Biochemist: Which surface does the nanobody cover on this bacterial helix-hairpin-helix domain-containing protein? Both chains are numbered sequentially, with no antibody scheme.

The target is: MLIVSLSGMGFAADGQVDLNAGTAKELQQLPGVGKGLAKRIVDYRTANGPFKTVEDLIKVKGIGKKTFAKIQDRLTVGSSPQAASSE

The starting nanobody is: QVQLQESGGGLVQAGGSLRLSCAVSGSIFGIIYTGWYRQAPGKQREFVASIGSSGDTGYRDSVKGRFTISRDNAKNTVYLQMNSLKPEDTAVYYCNAVKADSWSRRSSEDYWGQGTQVTVSS

The two are predicted to dock like this:
Amino acid sequence: MLIVSLSGMGFAADGQVDLNAGTAKELQQLPGVGKGLAKRIVDYRTANGPFKTVEDLIKVKGIGKKTFAKIQDRLTVGSSPQAASSE
Amino acid sequence: QVQLQESGGGLVQAGGSLRLSCAVSGSIFGIIYTGWYRQAPGKQREFVASIGSSGDTGYRDSVKGRFTISRDNAKNTVYLQMNSLKPEDTAVYYCNAVKADSWSRRSSEDYWGQGTQVTVSS
Repeated sequence: MLIVSLSGMGFAADGQVDLNAGTAKELQQLPGVGKGLAKRIVDYRTANGPFKTVEDLIKVKGIGKKTFAKIQDRLTVGSSPQAASSE
Repeated sequence: QVQLQESGGGLVQAGGSLRLSCAVSGSIFGIIYTGWYRQAPGKQREFVASIGSSGDTGYRDSVKGRFTISRDNAKNTVYLQMNSLKPEDTAVYYCNAVKADSWSRRSSEDYWGQGTQVTVSS
């Protein structure tokens, strides 16, 4: 039985997903991104290299401007906490 | 400005090995990925390998198991060890650096080296 405690889970609750480092399961946390789209995202970056901007997500088949608009504030293309956190 | 200088290319027989180097200099704070792309005559440039600032690596499927990307942070140099080379690996290899834009990390700038020729003969 999974016991969920929102206050005691010990993870960052900022809701951002790194398009390059995020796993298929983490990508599925994005609204409108199911198992199939998450796989396409991972396949795209494996074949084409890391995403250079969050807007490049639209190049993935099945992700259009409307889906991107819903999720864009939850995306990053880098996960370097030393720059963001220590300021 | 980020400057990238590749070295280590050359002519090698199939089955052989080469090690490419990419020296990175200039305004390097904020680089989130460094990697390698390649372009054969008449073809589009294609991804080969990348290494992220946190050490995460990625490889094109056709080079996985044969190529290894690594980084020496003290020298600001990224290496591509290429083993079991095949004629289809023949291309100009370009070093690429991706520099994150400020706080958001929602966009980046690309920097490219001039390329180094790798020729694999049968």

Structural biologist: Mostly loops, around target P50 to T53 and T76 to G78, plus adjoining helix ends. The nanobody's CDR3 runs along both stretches. All structures and outcomes here are computed, and none has been checked by experiment.

Biochemist: What does the nanobody's first step, S53N+S108R, do?

Structural biologist: S53 in CDR2 has no stable contact, while S108 in CDR3 hydrogen-bonds to the backbone of target K52. The pair ranks worse, so the start remains the parent, the design we build on. No reliable binding mode emerges. Arginine may be too bulky there, but its effect isn't isolated.

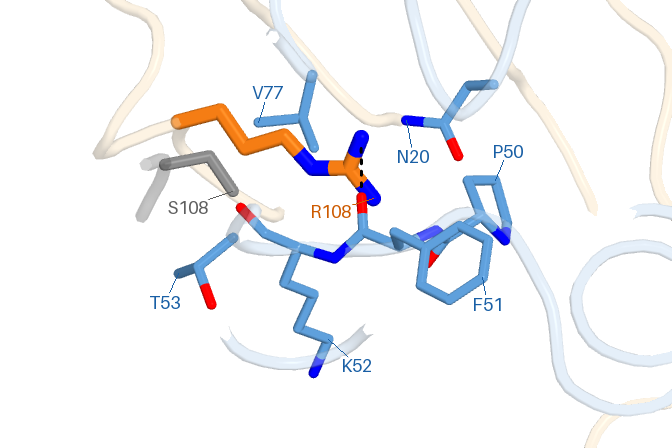
S108R near target P50, K52 and V77, with the old side chain gray, the new one orange and target residues blue. Here and below, any dashes link polar atoms that lie close in one sampled model; the text goes by what most predictions agree on, which may be fewer bonds.

Biochemist: And Y33A+S102R?

Structural biologist: Y33 in CDR1 rests against target N20 and P50; S102 in CDR3 has no regular partner. This ranks better and becomes the parent. A33 still meets target P50 and R102 stays free, suggesting that a small residue fits better at 33.

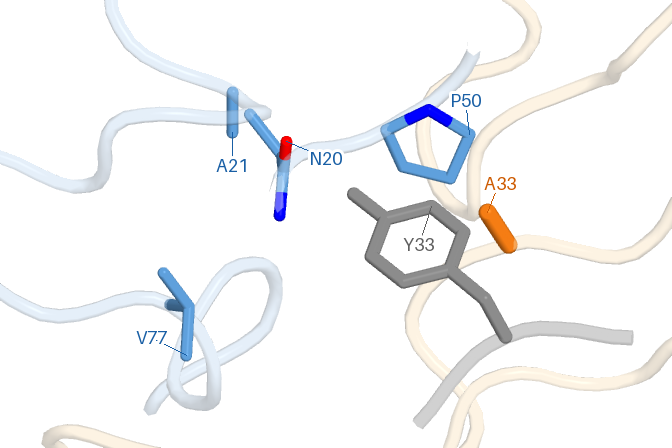
Y33A beside target N20 and P50.

Biochemist: What about R106H+D110E, both in CDR3?

Structural biologist: R106 pairs backbones with target V54, leans on it, and bonds to target E55 and Q72. D110 forms a salt bridge with target K52. The step is predicted to be neutral, so the parent stays. H106 loses the bridge to target E55 but keeps the backbone pairing, and E110 preserves its own bridge, which may suffice.

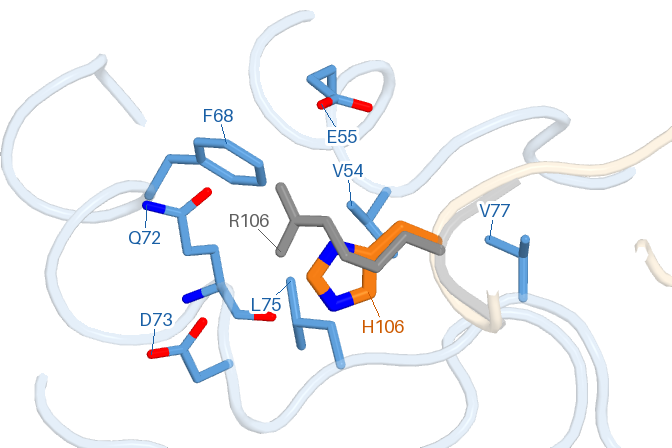
R106H among target V54, E55 and Q72.

Biochemist: How does D101N+S107T fare?

Structural biologist: In CDR3, D101 has no lasting contact, and S107 only grazes target K52, T53 and V77. The variant ranks higher and is carried forward. The nanobody shifts, settling T107 against target T53 and R105 against target Q16. Threonine's extra methyl plausibly improves the fit.

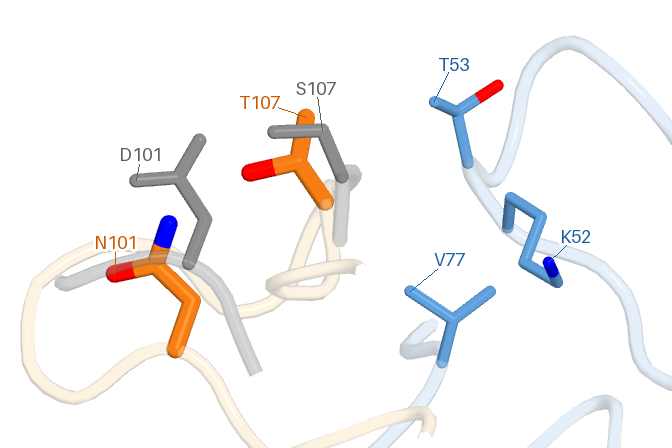
S107T+D101N with target K52, T53 and V77.

Biochemist: And G52Y+S108A?

Structural biologist: G52 in CDR2 holds nothing steadily; S108 bonds to target K52's backbone through both backbone and hydroxyl. This is predicted to be advantageous and becomes the parent. Y52 lies against target P50 and hydrogen-bonds to target R45's backbone, while A108 keeps the backbone pairing. Nanobody I32 and V98 gain contact with target N20 and P50, respectively. An aromatic ring against proline is a likely contributor.

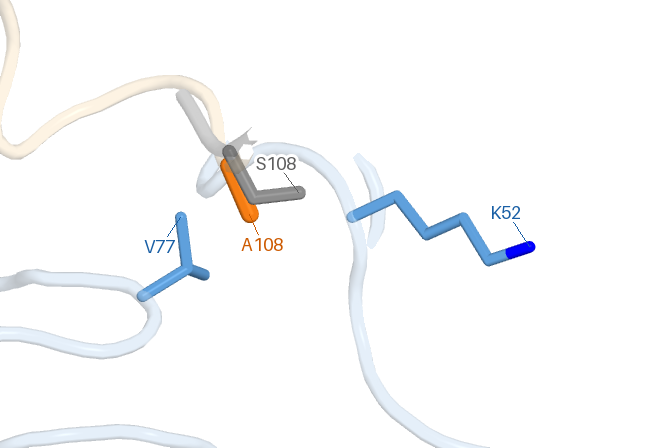
S108A beside target K52 and V77.

Biochemist: What happens with Y52D+R105H?

Structural biologist: Y52 has those contacts, and R105 in CDR3 engages target Q16, D73 and L75 to V77. The pair ranks lower. D52 disengages, and H105 retains only its backbone's bonds to target T76 and V77. Either loss could be responsible.

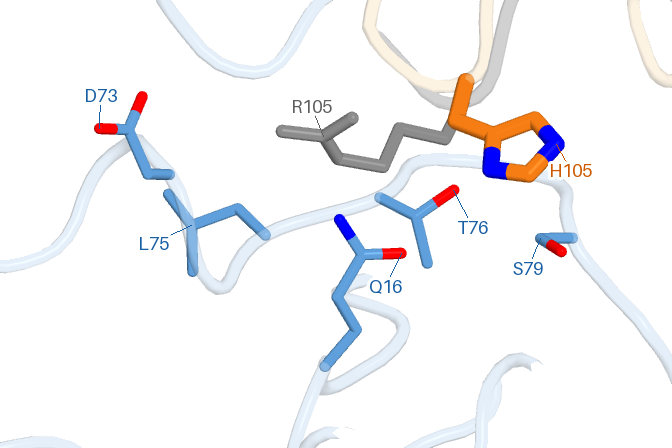
R105H near target Q16, D73, L75 and T76.

Biochemist: And I32N+Y59S?

Structural biologist: I32 in CDR1 sits against target N20 and G78; Y59 in CDR2 pairs backbones with target T46. This is predicted to be damaging. In a shifted pose, S59 keeps its bond but N32 merely brushes the surface, so lost hydrophobic packing is the likelier cause.

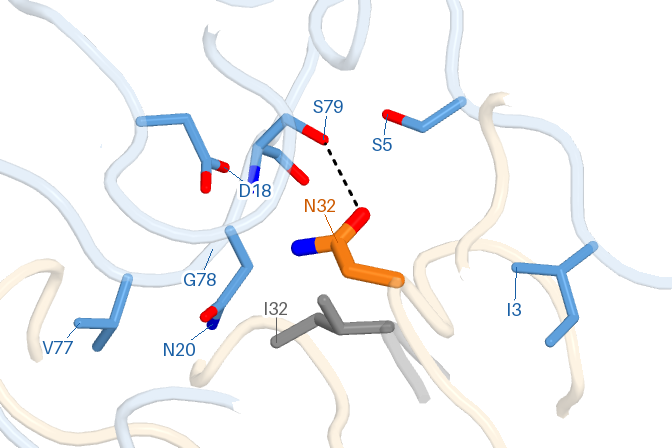
I32N among target D18, N20 and G78.

Biochemist: How about G58N+A108D?

Structural biologist: G58 in CDR2 skims target T46, and A108 pairs with target K52's backbone. The variant ranks far worse. N58 meets target T46 and D108 adds contact with target V77, but nanobody F29, I32 and A33 all lose contacts. A carboxylate may be costly to bury beside that valine.

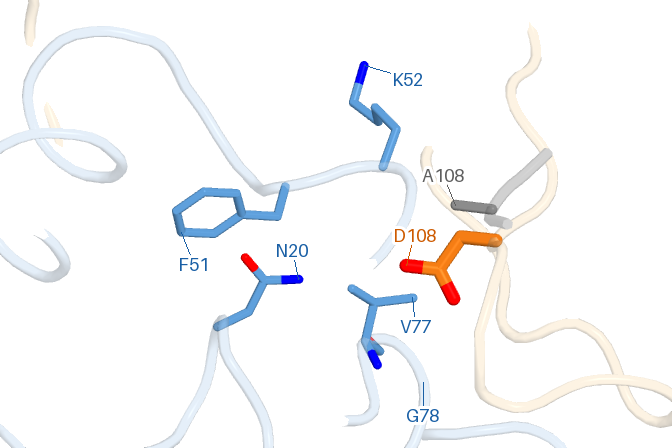
A108D near target F51, K52 and V77.

Biochemist: What does F29T+A100Y do?

Structural biologist: F29 in CDR1 touches target Q82, and A100 in CDR3 touches target G78. The mutations are predicted to be tolerated, but aren't kept. T29 meets target P81, and Y100 spreads along target G78 to P81. Covering more of this loop apparently adds little.

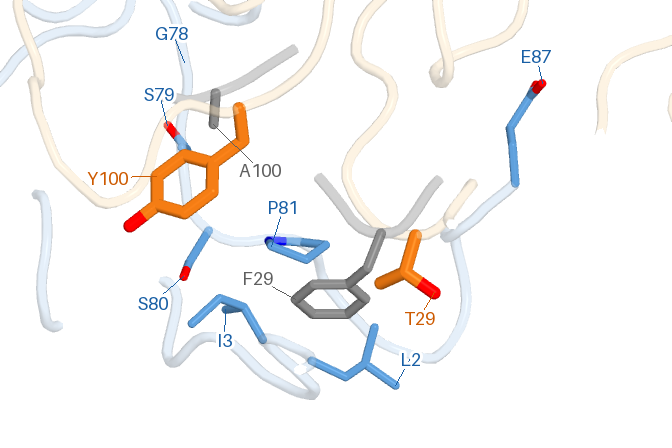
A100Y+F29T along target G78 to P81.

Biochemist: And A108M+D110Y?

Structural biologist: Both parent residues hold target K52, by backbone pairing and salt bridge respectively. The result is inferior by the score. M108 presses on target K52, V77 and G78, Y110 trades the bridge for a bond to target P50's backbone, and nanobody I32, A33 and V98 lose contacts. Crowding or lost charge could explain it.

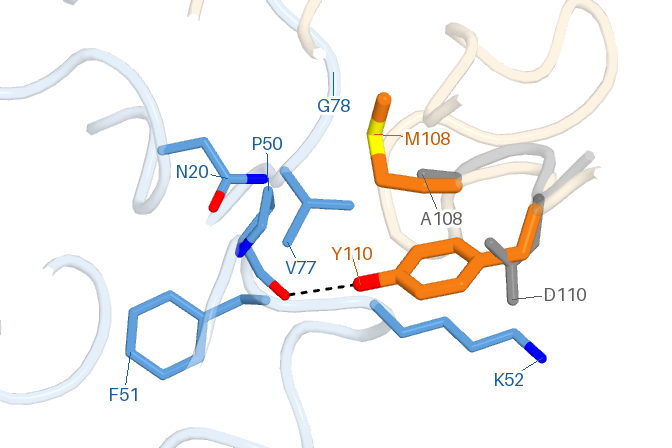
A108M+D110Y with target P50, K52, V77 and G78.

Biochemist: What about A100I+R105L?

Structural biologist: A100 rests on target G78, while R105's side chain reaches target Q16 and the backbone of target D73 and L75. This ranks level with the parent, which stays. The pose moves, I100 adds target V77, and L105 lies along target T76, S79 and S80, still pairing backbones with target V77. New packing may offset arginine's lost hydrogen bonds.

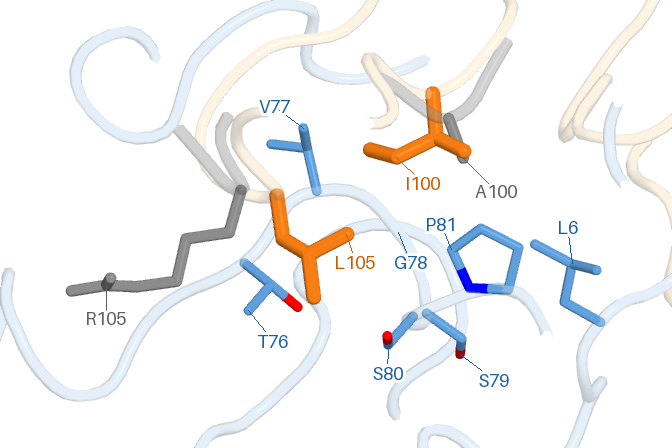
R105L+A100I along target T76 to P81.

Biochemist: And A33V+R106H?

Structural biologist: A33 touches target P50; R106 engages target V54, E55 and Q72. The step is predicted to be deleterious. V33 still meets the proline, H106 holds only target V54, and nanobody Y52 loses its bond to target R45. Since R106H appears in a neutral pair earlier, I suspect valine's bulk.

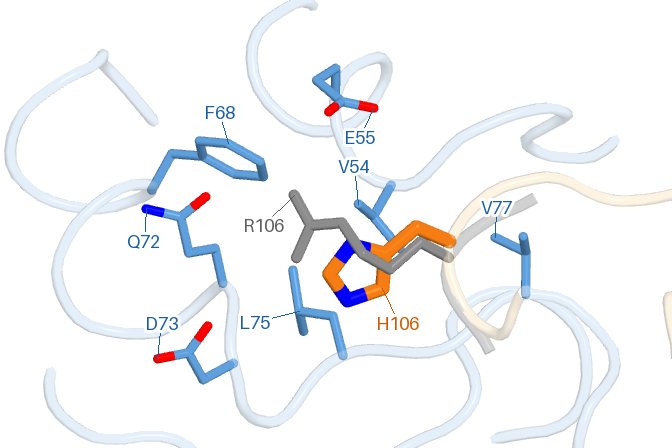
R106H facing target V54, E55 and Q72.

Biochemist: How does G58F+A108D compare?

Structural biologist: Again G58 skims target T46 and A108 pairs with target K52. This ranks far lower. F58 finds no stable partner, and although D108 keeps the pairing, the nanobody shifts and CDR1 loses contacts. Both large drops share A108D, which implicates it, though both also remove nanobody G58.

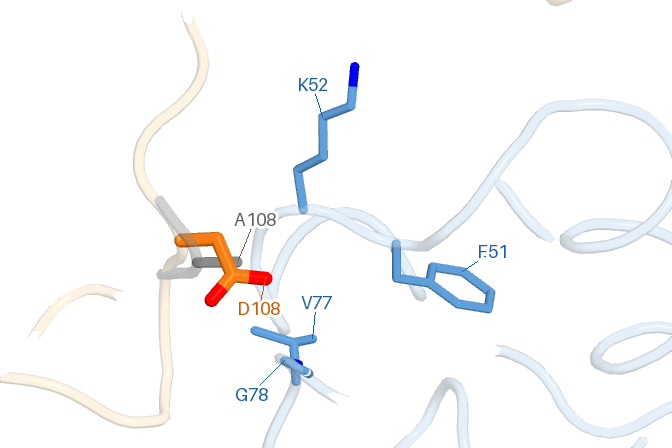
A108D beside target K52, V77 and G78.

Biochemist: And F29S+R102S?

Structural biologist: F29 lies against target Q82, and R102 has no settled contact. The pair is predicted to be neutral and isn't adopted. Neither serine engages the target, so both original side chains seem dispensable.

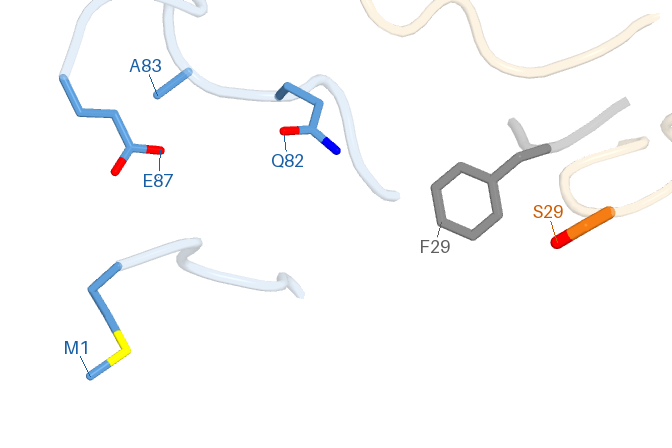
F29S near target M1 and Q82.

Biochemist: What of F29L+T107V?

Structural biologist: F29 meets target Q82, and T107 meets target T53. The ranking is about the same, leaving the parent in place. L29 comes free, while V107 keeps threonine's contact, suggesting that shape matters more there than the hydroxyl.

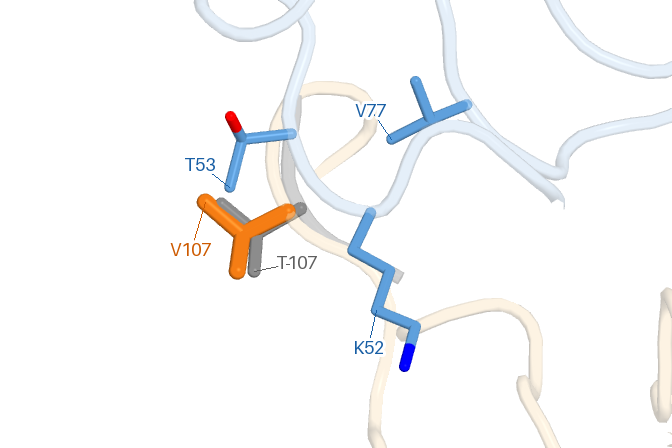
T107V beside target K52, T53 and V77.

Biochemist: And A108S+D110E?

Structural biologist: A108 holds target K52's backbone and D110 its charged side chain. This is predicted to be tolerated, without displacing the parent. S108 regains its hydroxyl bond and E110 keeps the salt bridge. Small size and negative charge seem sufficient, hinting that G52Y drives the earlier gain.

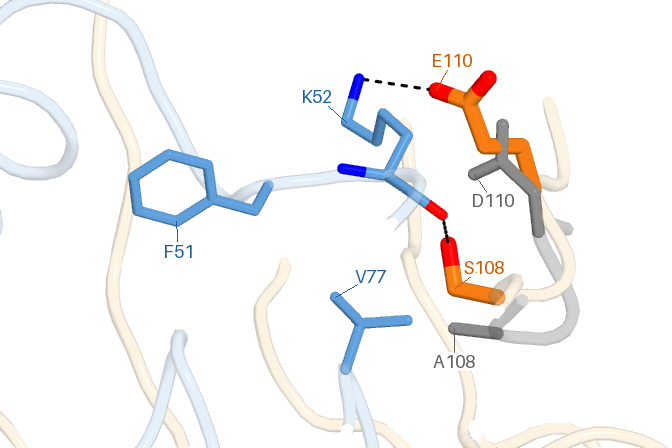
A108S+D110E with target F51, K52 and V77.

Biochemist: What does N96D+A100M do?

Structural biologist: N96 in CDR3 only brushes target K52, and A100 touches target G78. It ranks alongside the parent and isn't kept. D96 forms no salt bridge. M100 adds target V77 as the pose shifts, perhaps balancing contacts lost by nanobody F29, I32 and R105.

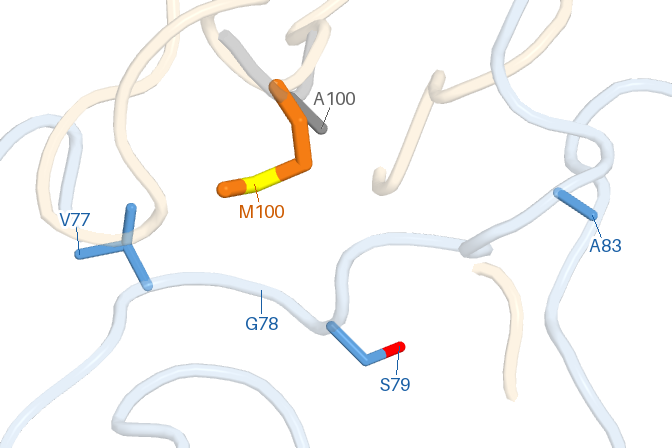
A100M near target V77, G78 and S79.

Biochemist: And I28L+R106M?

Structural biologist: I28 in CDR1 grazes target M1; R106 engages target V54, E55 and Q72. This is predicted to be neutral, so the parent stands. L28 is free, and M106 keeps only the backbone pairing and packing with target V54. Nanobody R105 may compensate through new bonds to target Q72 and D73.

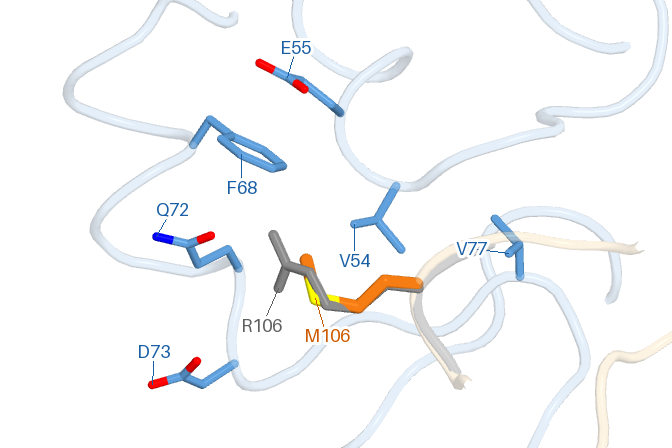
R106M among target V54, E55, Q72 and D73.

Biochemist: Which design ranks highest overall?

Structural biologist: The one carrying Y33A+G52Y+D101N+S102R+S107T+S108A, which ranks far better than the start and has a confidently predicted interface.

Its sequence is: QVQLQESGGGLVQAGGSLRLSCAVSGSIFGIIATGWYRQAPGKQREFVASIYSSGDTGYRDSVKGRFTISRDNAKNTVYLQMNSLKPEDTAVYYCNAVKANRWSRRTAEDYWGQGTQVTVSS

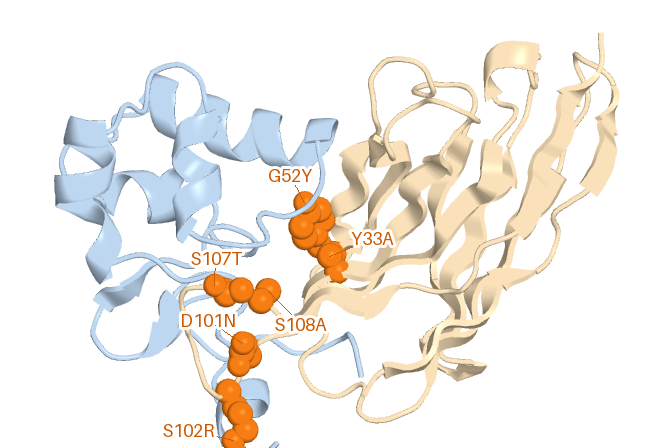
The whole final complex, with the target pale blue, the nanobody pale orange and side chains that differ from the start as orange spheres.

Biochemist: So what does this target want from a binder?

Structural biologist: The predictions favor a CDR3 whose backbone at 105, 106 and 108 pairs with target V77, V54 and K52, respectively. Side chains have some latitude at 105 and 106, where leucine and methionine can stand in for arginine. The preferences are alanine or serine at 108, threonine or valine at 107, and an acid at 110 for target K52.

Around that core, they favor hydrophobic I32 against target N20 and G78, with small A33 and aromatic Y52 sharing target P50. Nanobody F47, never varied, covers target A47 to G49, while positions 29, 100 and 102 are permissive.

They disfavor bulk or charge at 108, larger residues at 33, a polar replacement at 32, and losing the ring at 52 or the acid at 110. Replacing G58 also warrants caution. Because the mutations come in pairs, each single-position preference remains an inference.